# Side-chain edits in a minibinder against a Neurochondrin-like protein

The target is a Neurochondrin-like protein from unclassified Rotaria, possibly a single domain of it.

Target sequence: MNLSETNNDIQLTMVEILEFIWTLVDNTILIPQLLKANCVAFTLKWINMKELPFAIQRASIRLLYNMARHEKGCDALKGADALRLLQEFKQRTLDPTVDDTAYEDMRLLFSMALALLTEPKEIKSDAKSLRKVLDKLMQMTVNTAQKKNHKYGDFDISEPLVVFTKLFVHDDIVHYCVKESQVKNMKVPSKIAFFCDLVMQFRGALANDDELDQLTLTALMNIIWSISFHDDYVNELKSSAKFLITVKSLANDDGEAWVEQYVPKHMSSVKKAAAGILWNLDENNPG

Starting binder sequence: STKEEVRKIQKLIKEAGDDDFVIDEDDIQAMSDDELRELMTRKLNAKYIRKIFKMHSGEEVDDD

Predicted structure:
């Protein structure tokens, strides 16, 4: 049975199934099984079928984005030439006559997937052209942060943060996000204070069995590390003694013991970012 | 709903010739949406996922 030859009832069933599978990959546990099932090839075929309804293309982009969130999914997508195929999808599918709301959501998912699949230095960043996406990512981060489970609108807080780690290689994007981005209901006086508060909130995440919590802390530390390279922000980063104590604790965490591979997999990255932050802030304690 | 989606997936896998993907209807009725999602995450594997996608892609993929 060919999707291009299916009737409306079969296509509607396909949308329901893709959306259900999409919801199952929220924390990426199922991604290895999707890769074994050759879902990279299926998803890339579907996003390039001109005759498919917008809803199927949107669900395919969501699934592709979720596969890109997993290291092996990212590798498989790169190996399948997904970047070229995504460019063809952008040129064909991002029709300016489509409803702005649906268009904006698909553009956000596309931008997040592209950021995960592109080497950070090769991302063609233009903060002016990305402003709407950057504002949406900042707003998503704020909205998820304010929920008890750190989830909002089908996104976990780790998702926009991981994308920011890729984008913050570019100085103009850091500046736009910290100084100019349009964010509602942030509840703190600055974006730097917001990120520092999140670091302190997630400081114990390495001891947690929750992979997304560990990923969140890792992303936050790398975001702060990127911000710390900018002299304009150094004084604000240093203004909170609680934040500095937190970063020093993370930099010096020895994990208390382990030969038996109980070292959290994110510990090395968190310690490296913490040490880098302290170096940039001139807070290297003899010790 | 999550219960309806689980029933649809089970039916599709059965129609694809795999009767061994079974979730007891009493369990489906008793479980919360989160419990059903966790169960589906554990039970769905590459074999079943491939069959679901193959049925909707129209592609003849040679799998074991």
């Amino acid at each position: 049975m060919n999707l291009s030859e299916t009737n409306n009832d079969i296509q509607l069933t396909m949308v329901e199934i893709l959306e259900f599978i999409w919801t199952l990959v929220d924390n990426t546990i199922l991604i290895p099984q999707l890769l074994k099932a050759n879902c990279v090839a299926f998803t890339l075929k579907w996003i390039n079928m001109k005759e498919l309804p917008f809803a199927i293309q949107r669900a395919s982009i969501r699934l592709l984005y979720n596969m890109a969130r997993h290291e092996k999914g990212c590798d498989a997508l790169k190996g399948a030439d997904a970047l070229r195929l995504l460019q063809e999808f952008k040129q064909r599918t991002l029709d300016p006559t489509v409803d702005d709301t649906a268009y904006e959501d698909m553009r956000l998912l596309f931008s997040m997937a592209l950021a995960l699949l592109t080497e950070p230095k090769e991302i063609k960043s233009d903060a002016k052209s990305l402003r709407k996406v950057l504002d949406k990512l900042m707003q998503m981060t704020v909205n998820t942060a304010q929920k008890k489970n750190h989830k909002y609108g089908d996104f976990d807080i780790s998702e926009p943060l991981v994308v920011f780690t890729k984008l913050f290689v570019h100085d103009d994007i850091v500046h736009y996000c910290v100084k100019e981005s349009q964010v509602k209901n942030m509840k703190v006086p600055s974006k730097i204070a917001f990120f520092c508060d999140l670091v302190m909130q997630f400081r114990g995440a390495l001891a947690n069995d929750d992979e997304l919590d560990q990923l969140t802390l890792t992303a936050l530390m790398n975001i702060i590390w990127s911000i710390s390279f900018h002299d304009d922000y150094v004084n604000e980063l240093k203004s909170s003694a609680k934040f500095l104590i937190t970063v020093k604790s993370l930099a010096n965490d020895d994990g208390e013991a382990w030969v038996e591979q109980y070292v959290p997999k994110h510990m090395s990255s968190v310690k490296k970012a913490a040490a880098g932050i302290l170096w940039n802030l001139d807070e290297n304690n003899p010790g | 709903s999550t219960k309806e989606e689980v029933r649809k997936i089970q039916k599709l896998i059965k129609e694809a010739g795999d009767d061994d993907f079974v979730i007891d209807e009493d369990d489906i009725q008793a479980m919360s949406d989160d419990e059903l999602r966790e169960l589906m995450t554990r039970k769905l594997n590459a074999k079943y996922i491939r069959k679901i996608f193959k049925m909707h892609s129209g592609e003849e993929v040679d799998d074991d």

All structures and all changes in binding described here are computed predictions, and none has been checked by experiment.

Round 1. The edit Glu5Val, in the binder's first helix, greatly improves predicted binding over the starting design. Glu5 rests against target Phe20 alone, whereas Val5 also meets target Glu16 and Ile17. The binder shifts on the target, and contacts appear elsewhere: binder Thr41 with target Leu30, binder Ile52 with target Ile21, and binder His56 with target Trp46. A small nonpolar side chain probably suits the hydrophobic surface of target Ile17 and Phe20, and it also removes a negative charge near target Glu16. Some of the gain may come through the shift itself. This variant becomes the working design.

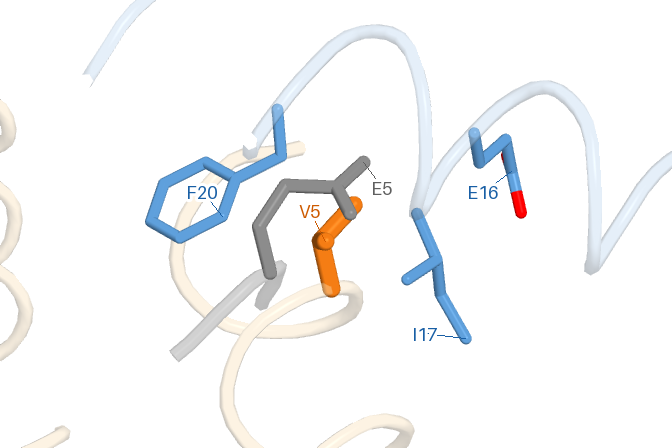
Binder edit Glu5Val with target Glu16, Ile17 and Phe20, with the old side chain in gray, the new one in orange and target residues in blue, as in all close-ups. The close-ups each come from a single predicted structure, whose polar contacts are dashed; the discussion ignores those that don't recur across predictions.

Round 2. With Asp62Asn, predicted binding is essentially unchanged. Asp62 lies in the binder's C-terminal loop and only grazes target Asn38, and Asn62 makes no lasting contact with the target. The charge at this peripheral position appears to matter little. The edit is not kept.

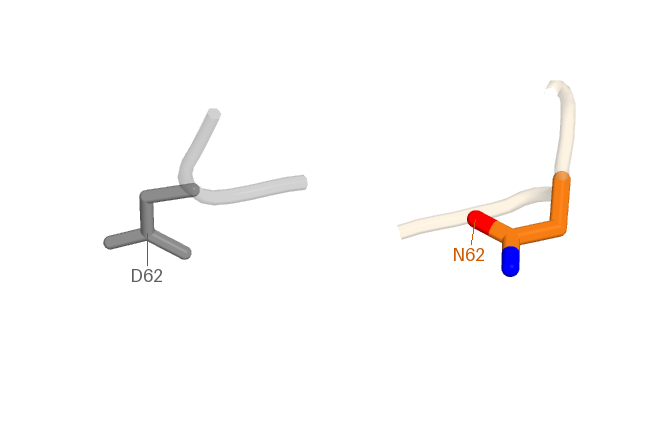
Binder edit Asp62Asn, with the old binder overlaid on the new pose and no target residue near enough to draw.

Round 3. The paired edit Ile49Met/Glu59Asp leaves predicted binding about where it was. In the binder's fourth helix, Ile49 lies against target Gln33, Leu34 and Ala37, of which Met49 retains only Leu34. In the loop after that helix, binder Glu59 forms a salt bridge with target Lys45, while the shorter Asp59 only brushes target Phe42 and Lys45. Nearby, binder Ile52 gains target Ile17, and binder Phe53 gains target Leu34 and Ala37 while losing Leu63. This repacking may offset the local losses, although the round cannot separate the effects of the two edits. Neither is carried forward.

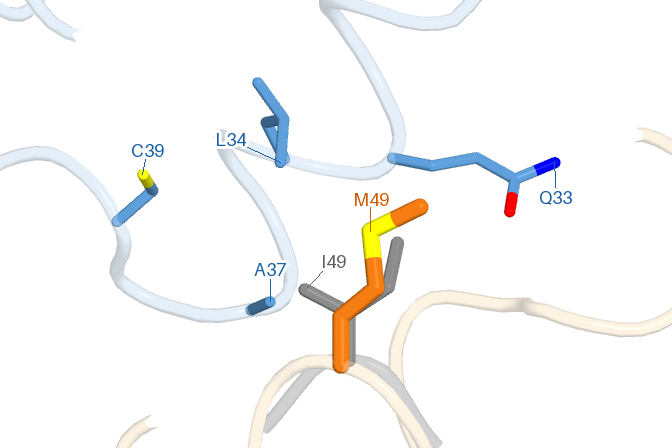
Binder edit Ile49Met with target Gln33, Leu34, Ala37 and Cys39.

Round 4. Ile52Thr/Phe53Ser, at adjacent positions in the fourth helix, sharply reduces predicted binding. In the working design, binder Ile52 touches target Ile21, and binder Phe53 sits in a hydrophobic pocket lined by target Leu18, Cys39, Phe42, Trp46 and Leu63. The variant cannot be placed reliably on the target, so its contacts are unknown. Smaller, hydroxyl-bearing side chains would be expected to cover this nonpolar surface poorly, but the loss cannot be assigned to either edit alone. Both are discarded.

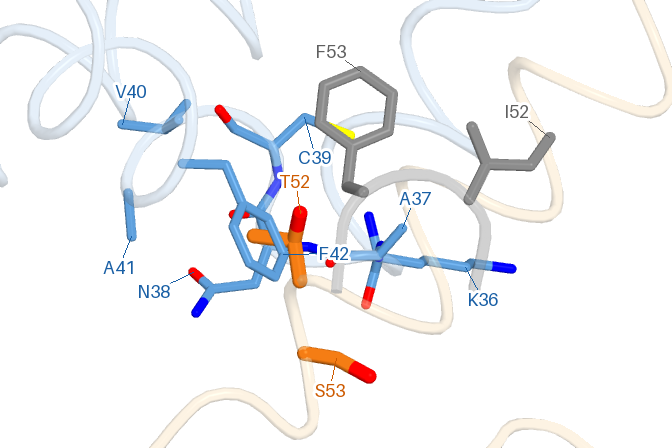
Binder edits Ile52Thr/Phe53Ser, overlaid on the earlier design's pose, with target residues Lys36 through Phe42.

Round 5. Lys54Arg makes no appreciable difference to predicted binding. Either residue at this position in the binder's fourth helix leans on target Phe42. Both have a long aliphatic stem ending in a positive charge, which probably lets them do the same job. The working design retains Lys54.

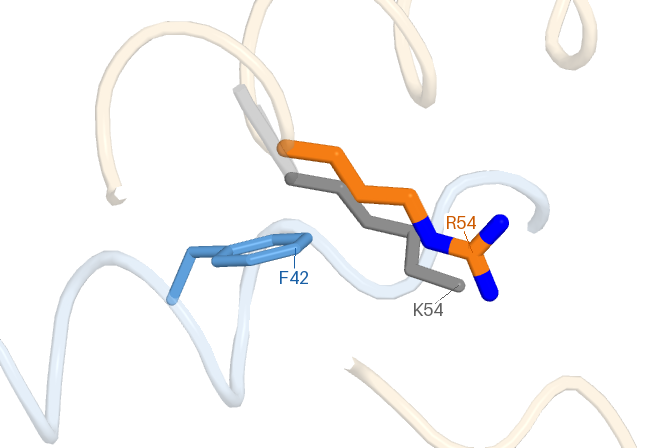
Binder edit Lys54Arg beside target Phe42.

Round 6. With His56Leu/Glu60Asp, predicted binding is improved. His56, near the end of the binder's fourth helix, makes a backbone-to-backbone hydrogen bond with target Leu3 and contacts target Leu3, Met14, Ile17, Leu18 and Trp46. Leu56 keeps only the contacts with target Met14, Ile17 and Trp46. Binder position 60, in the loop, has no stable contact as either Glu or Asp. Elsewhere, binder Phe53 gains target Ile21 as binder Ile52 draws back from it, and binder Ala46 loses target Ala37. The contacts alone do not explain the gain. Leucine may suit these nonpolar surroundings better than a polar imidazole ring, which is costly to shield from water, but neither edit is tested alone. Both enter the working design.

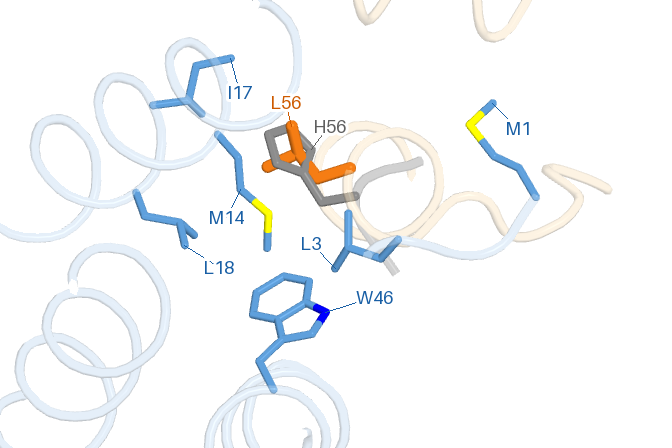
Binder edit His56Leu with target Met1, Leu3, Met14, Ile17, Leu18 and Trp46.

Round 7. Phe53Gly reduces predicted binding. The binder's Phe53 ring reaches target Leu18, Ile21, Cys39, Phe42, Trp46 and Leu63, whereas glycine, with no side chain, makes only marginal contact with target Phe42 and Trp46. Binder Ser57 loses its packing against those same aromatic residues and its hydrogen bond to target Lys45, forming a hydrogen bond to target Trp46 instead. Binder Ala46 regains target Ala37. The emptied pocket is the likely cause of the reduction, and glycine's low helix propensity may add to it. Phe53 stays.

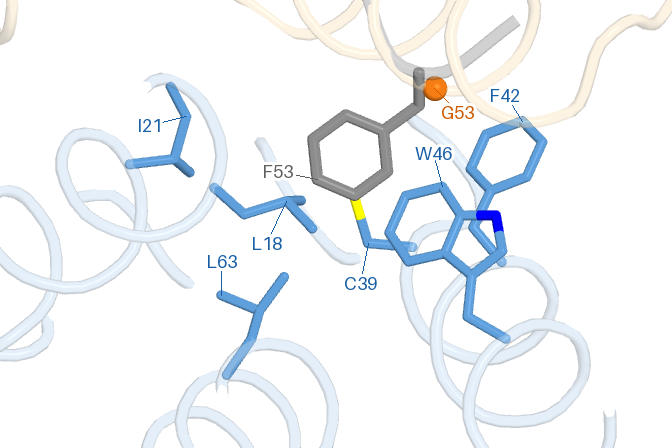
Binder edit Phe53Gly with target Leu18, Ile21, Cys39, Phe42, Trp46 and Leu63.

Round 8. Ile52Pro brings a large reduction in predicted binding. In the working design, binder Ile52 now only skims target Ile17 and Ile21, so little direct contact is at stake, yet no dependable bound arrangement emerges for the variant. The likelier cause is the backbone. Proline lacks the amide hydrogen needed for helical hydrogen bonding and could distort the binder's fourth helix immediately beside Phe53. The edit is dropped.

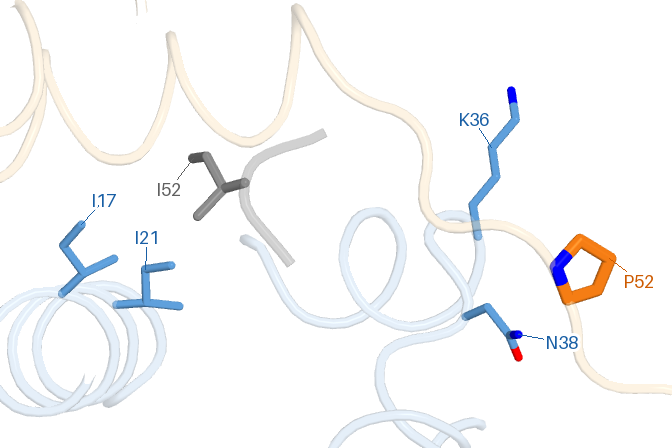
Binder edit Ile52Pro, overlaid on the earlier design's pose, with target Ile17, Ile21, Lys36 and Asn38.

Round 9. When Glu59Asp is made on its own, predicted binding is effectively unchanged. Binder Glu59 lies against target Phe42 and pairs with target Lys45. In this background, Asp59 keeps the salt bridge but gives up the packing. Binder Leu12 and Ala46 pick up contacts with target Ile17 and Ala37, respectively, and binder Arg50 forms a hydrogen bond to the backbone of target Lys36, with no net benefit. Either acidic residue seems adequate in this loop, and the working design keeps Glu59.

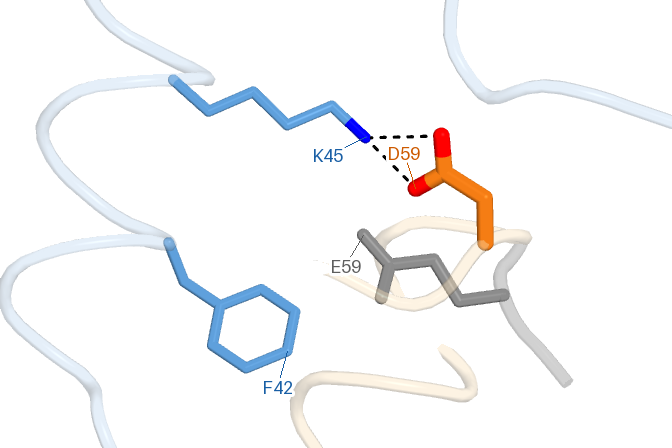
Binder edit Glu59Asp with target Phe42 and Lys45.

Round 10. With Phe53Glu, predicted binding is greatly reduced. The edit removes the ring from the pocket around target Cys39, Phe42 and Trp46, and the modelled complex is too uncertain for new contacts to be read. The penalty exceeds that of glycine at the same position, which suggests that lost packing is only part of the cost. Binding in the same way would probably also require stripping water from a carboxylate in a nonpolar site. The edit is not adopted.

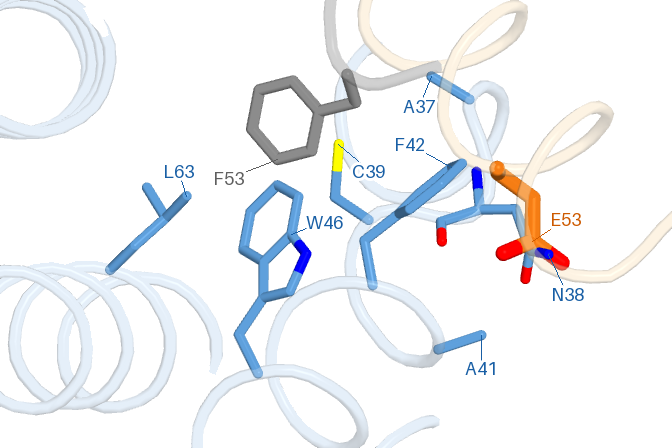
Binder edit Phe53Glu, overlaid on the earlier design's pose, with target residues including Ala37, Cys39, Phe42, Trp46 and Leu63.

Round 11. Lys54Gln leaves predicted binding at about the same level. Binder Gln54 rests on target Phe42 just as lysine does. Together with the arginine variant, this suggests that the contact does not depend on a positive charge and accepts several long polar side chains. The working design is left as it is.

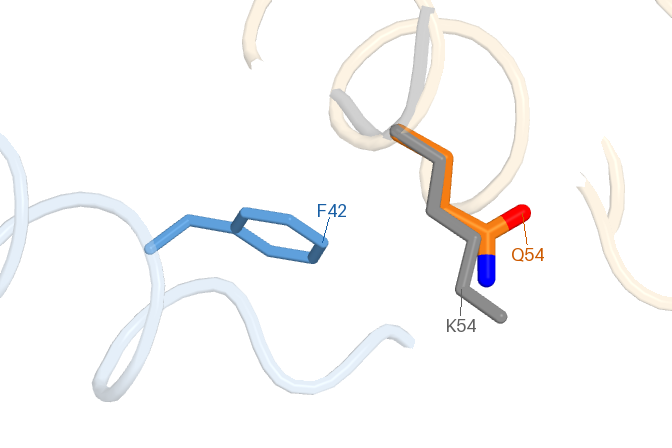
Binder edit Lys54Gln beside target Phe42.

Round 12. After Ile49Thr, predicted binding is roughly unchanged. Binder Ile49 contacts target Gln33, Leu34 and Ala37, and the smaller Thr49 reaches only Ala37. Binder Ala46 also loses its packing and its backbone hydrogen bond with target Gln33. In exchange, binder Arg50 forms a hydrogen bond to the backbone of target Lys36, and binder Phe53 trades target Leu63 for Leu34 and Ala37. As in the methionine variant, neighboring residues may compensate, or isoleucine may contribute little here to begin with. The edit is not retained.

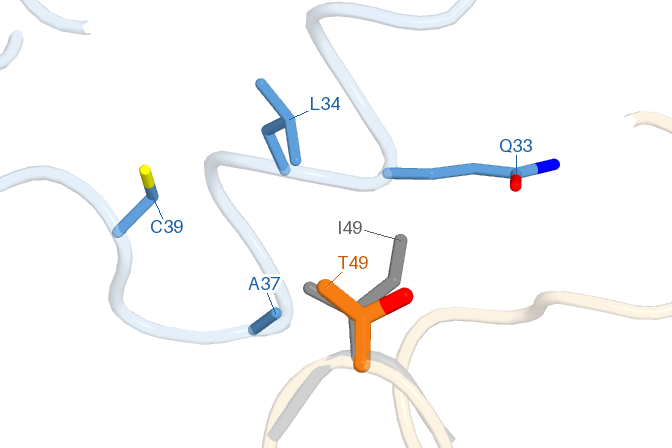
Binder edit Ile49Thr with target Gln33, Leu34, Ala37 and Cys39.

Round 13. Ser57Leu, at the end of the binder's fourth helix, strongly reduces predicted binding. Ser57 sits against target Phe42 and Trp46 and forms a hydrogen bond with target Lys45. Leu57 still touches both rings, but its side chain cannot make the hydrogen bond. Binder Glu59 loses its packing with target Phe42, and the distant binder Val5 loses target Ile17, although binder Ala46 gains target Ala37. Besides removing the hydroxyl, leucine may be too bulky for this spot and disturb how the binder is seated. The working design keeps Ser57.

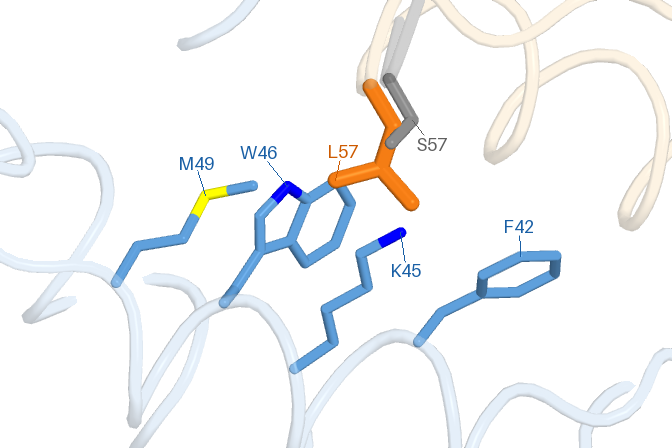
Binder edit Ser57Leu with target Phe42, Lys45, Trp46 and Met49.

Round 14. Ile49Phe improves predicted binding. Binder Phe49 keeps isoleucine's contacts with target Gln33 and Leu34, gives up target Ala37, and extends to target Ile21 and Leu30. Binder Phe53 gains target Leu34 and Ala37 while leaving Leu18 and Leu63, and binder Ser57 gains a hydrogen bond to target Trp46. Similar repacking of binder Phe53 accompanies the methionine and threonine variants without benefit, so the gain more plausibly comes from the new ring covering hydrophobic surface that the other side chains do not reach. The edit joins the working design.

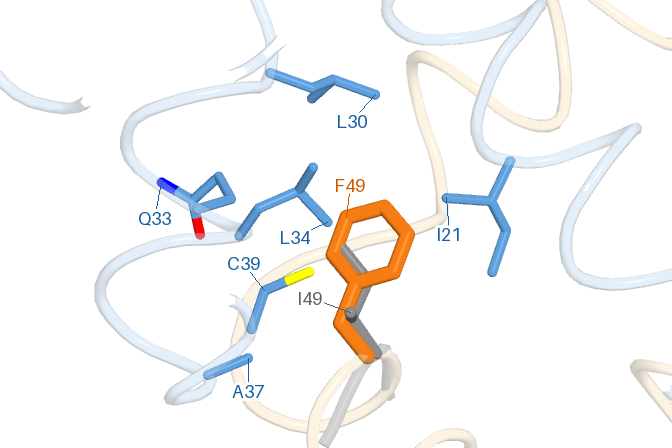
Binder edit Ile49Phe with target Ile21, Leu30, Gln33, Leu34, Ala37 and Cys39.

Round 15. For Lys8Phe/Phe53Met, predicted binding is reduced. Lys8, in the binder's first helix, forms a salt bridge with target Glu16, which Phe8 replaces with packing against target Thr13. Binder Met53 keeps phenylalanine's contacts with target Cys39, Phe42 and Trp46 but loses those with target Ile21, Leu34 and Ala37. The missing charge pair, the less completely filled pocket, or both could be responsible. Neither edit is kept.

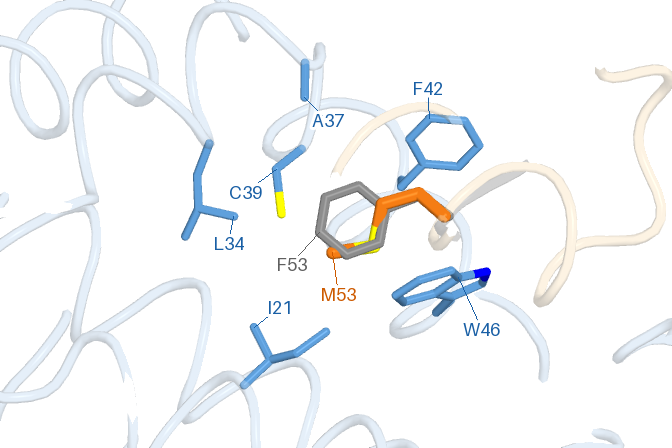
Binder edit Phe53Met with target Ile21, Leu34, Ala37, Cys39, Phe42 and Trp46.

The best design of the series is the working design from round 14, which carries Glu5Val/Ile49Phe/His56Leu/Glu60Asp. Its predicted binding is greatly improved over the start, and its interface is modelled with confidence.

Final binder sequence: STKEVVRKIQKLIKEAGDDDFVIDEDDIQAMSDDELRELMTRKLNAKYFRKIFKMLSGEDVDDD

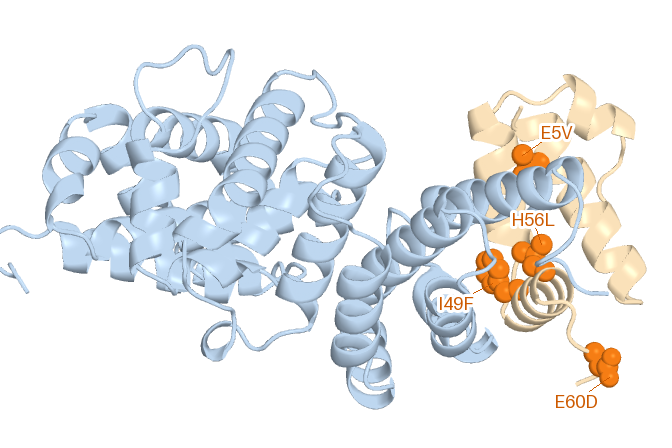
The whole final complex, with the target in pale blue, the binder in pale orange and the side chains that differ from the start as orange spheres.

For this target, the predictions favor a binder that covers its hydrophobic helical surface with nonpolar side chains of well-matched size. The binder's fourth helix carries much of the interface, with Phe53 in the pocket around target Cys39, Phe42 and Trp46, and Phe49 reaching target Ile21, Leu30 and Leu34. Leucine at binder position 56, against target Met14, Ile17 and Leu18, is also favored, though only tested together with Glu60Asp. In the first helix, position 5 does much better with a small nonpolar residue than with an acid beside target Glu16, Ile17 and Phe20. Binder Val6, Ile9, Arg37, Met40 and Thr41 complete the cover around target Phe20, Leu24 and Leu30, but their preferences are untested.

Among the polar contacts, the predictions favor a small hydrogen-bonding residue at binder position 57 and accept either acid at position 59, opposite target Lys45. The salt bridge from binder Lys8 to target Glu16 may be worth preserving, although its contribution is not isolated. Binder positions 54 and 62 tolerate the polar substitutions tried. The changes to avoid, by these predictions, are a very small or acidic residue at position 53, a proline within the fourth helix, and a bulky nonpolar side chain at position 57.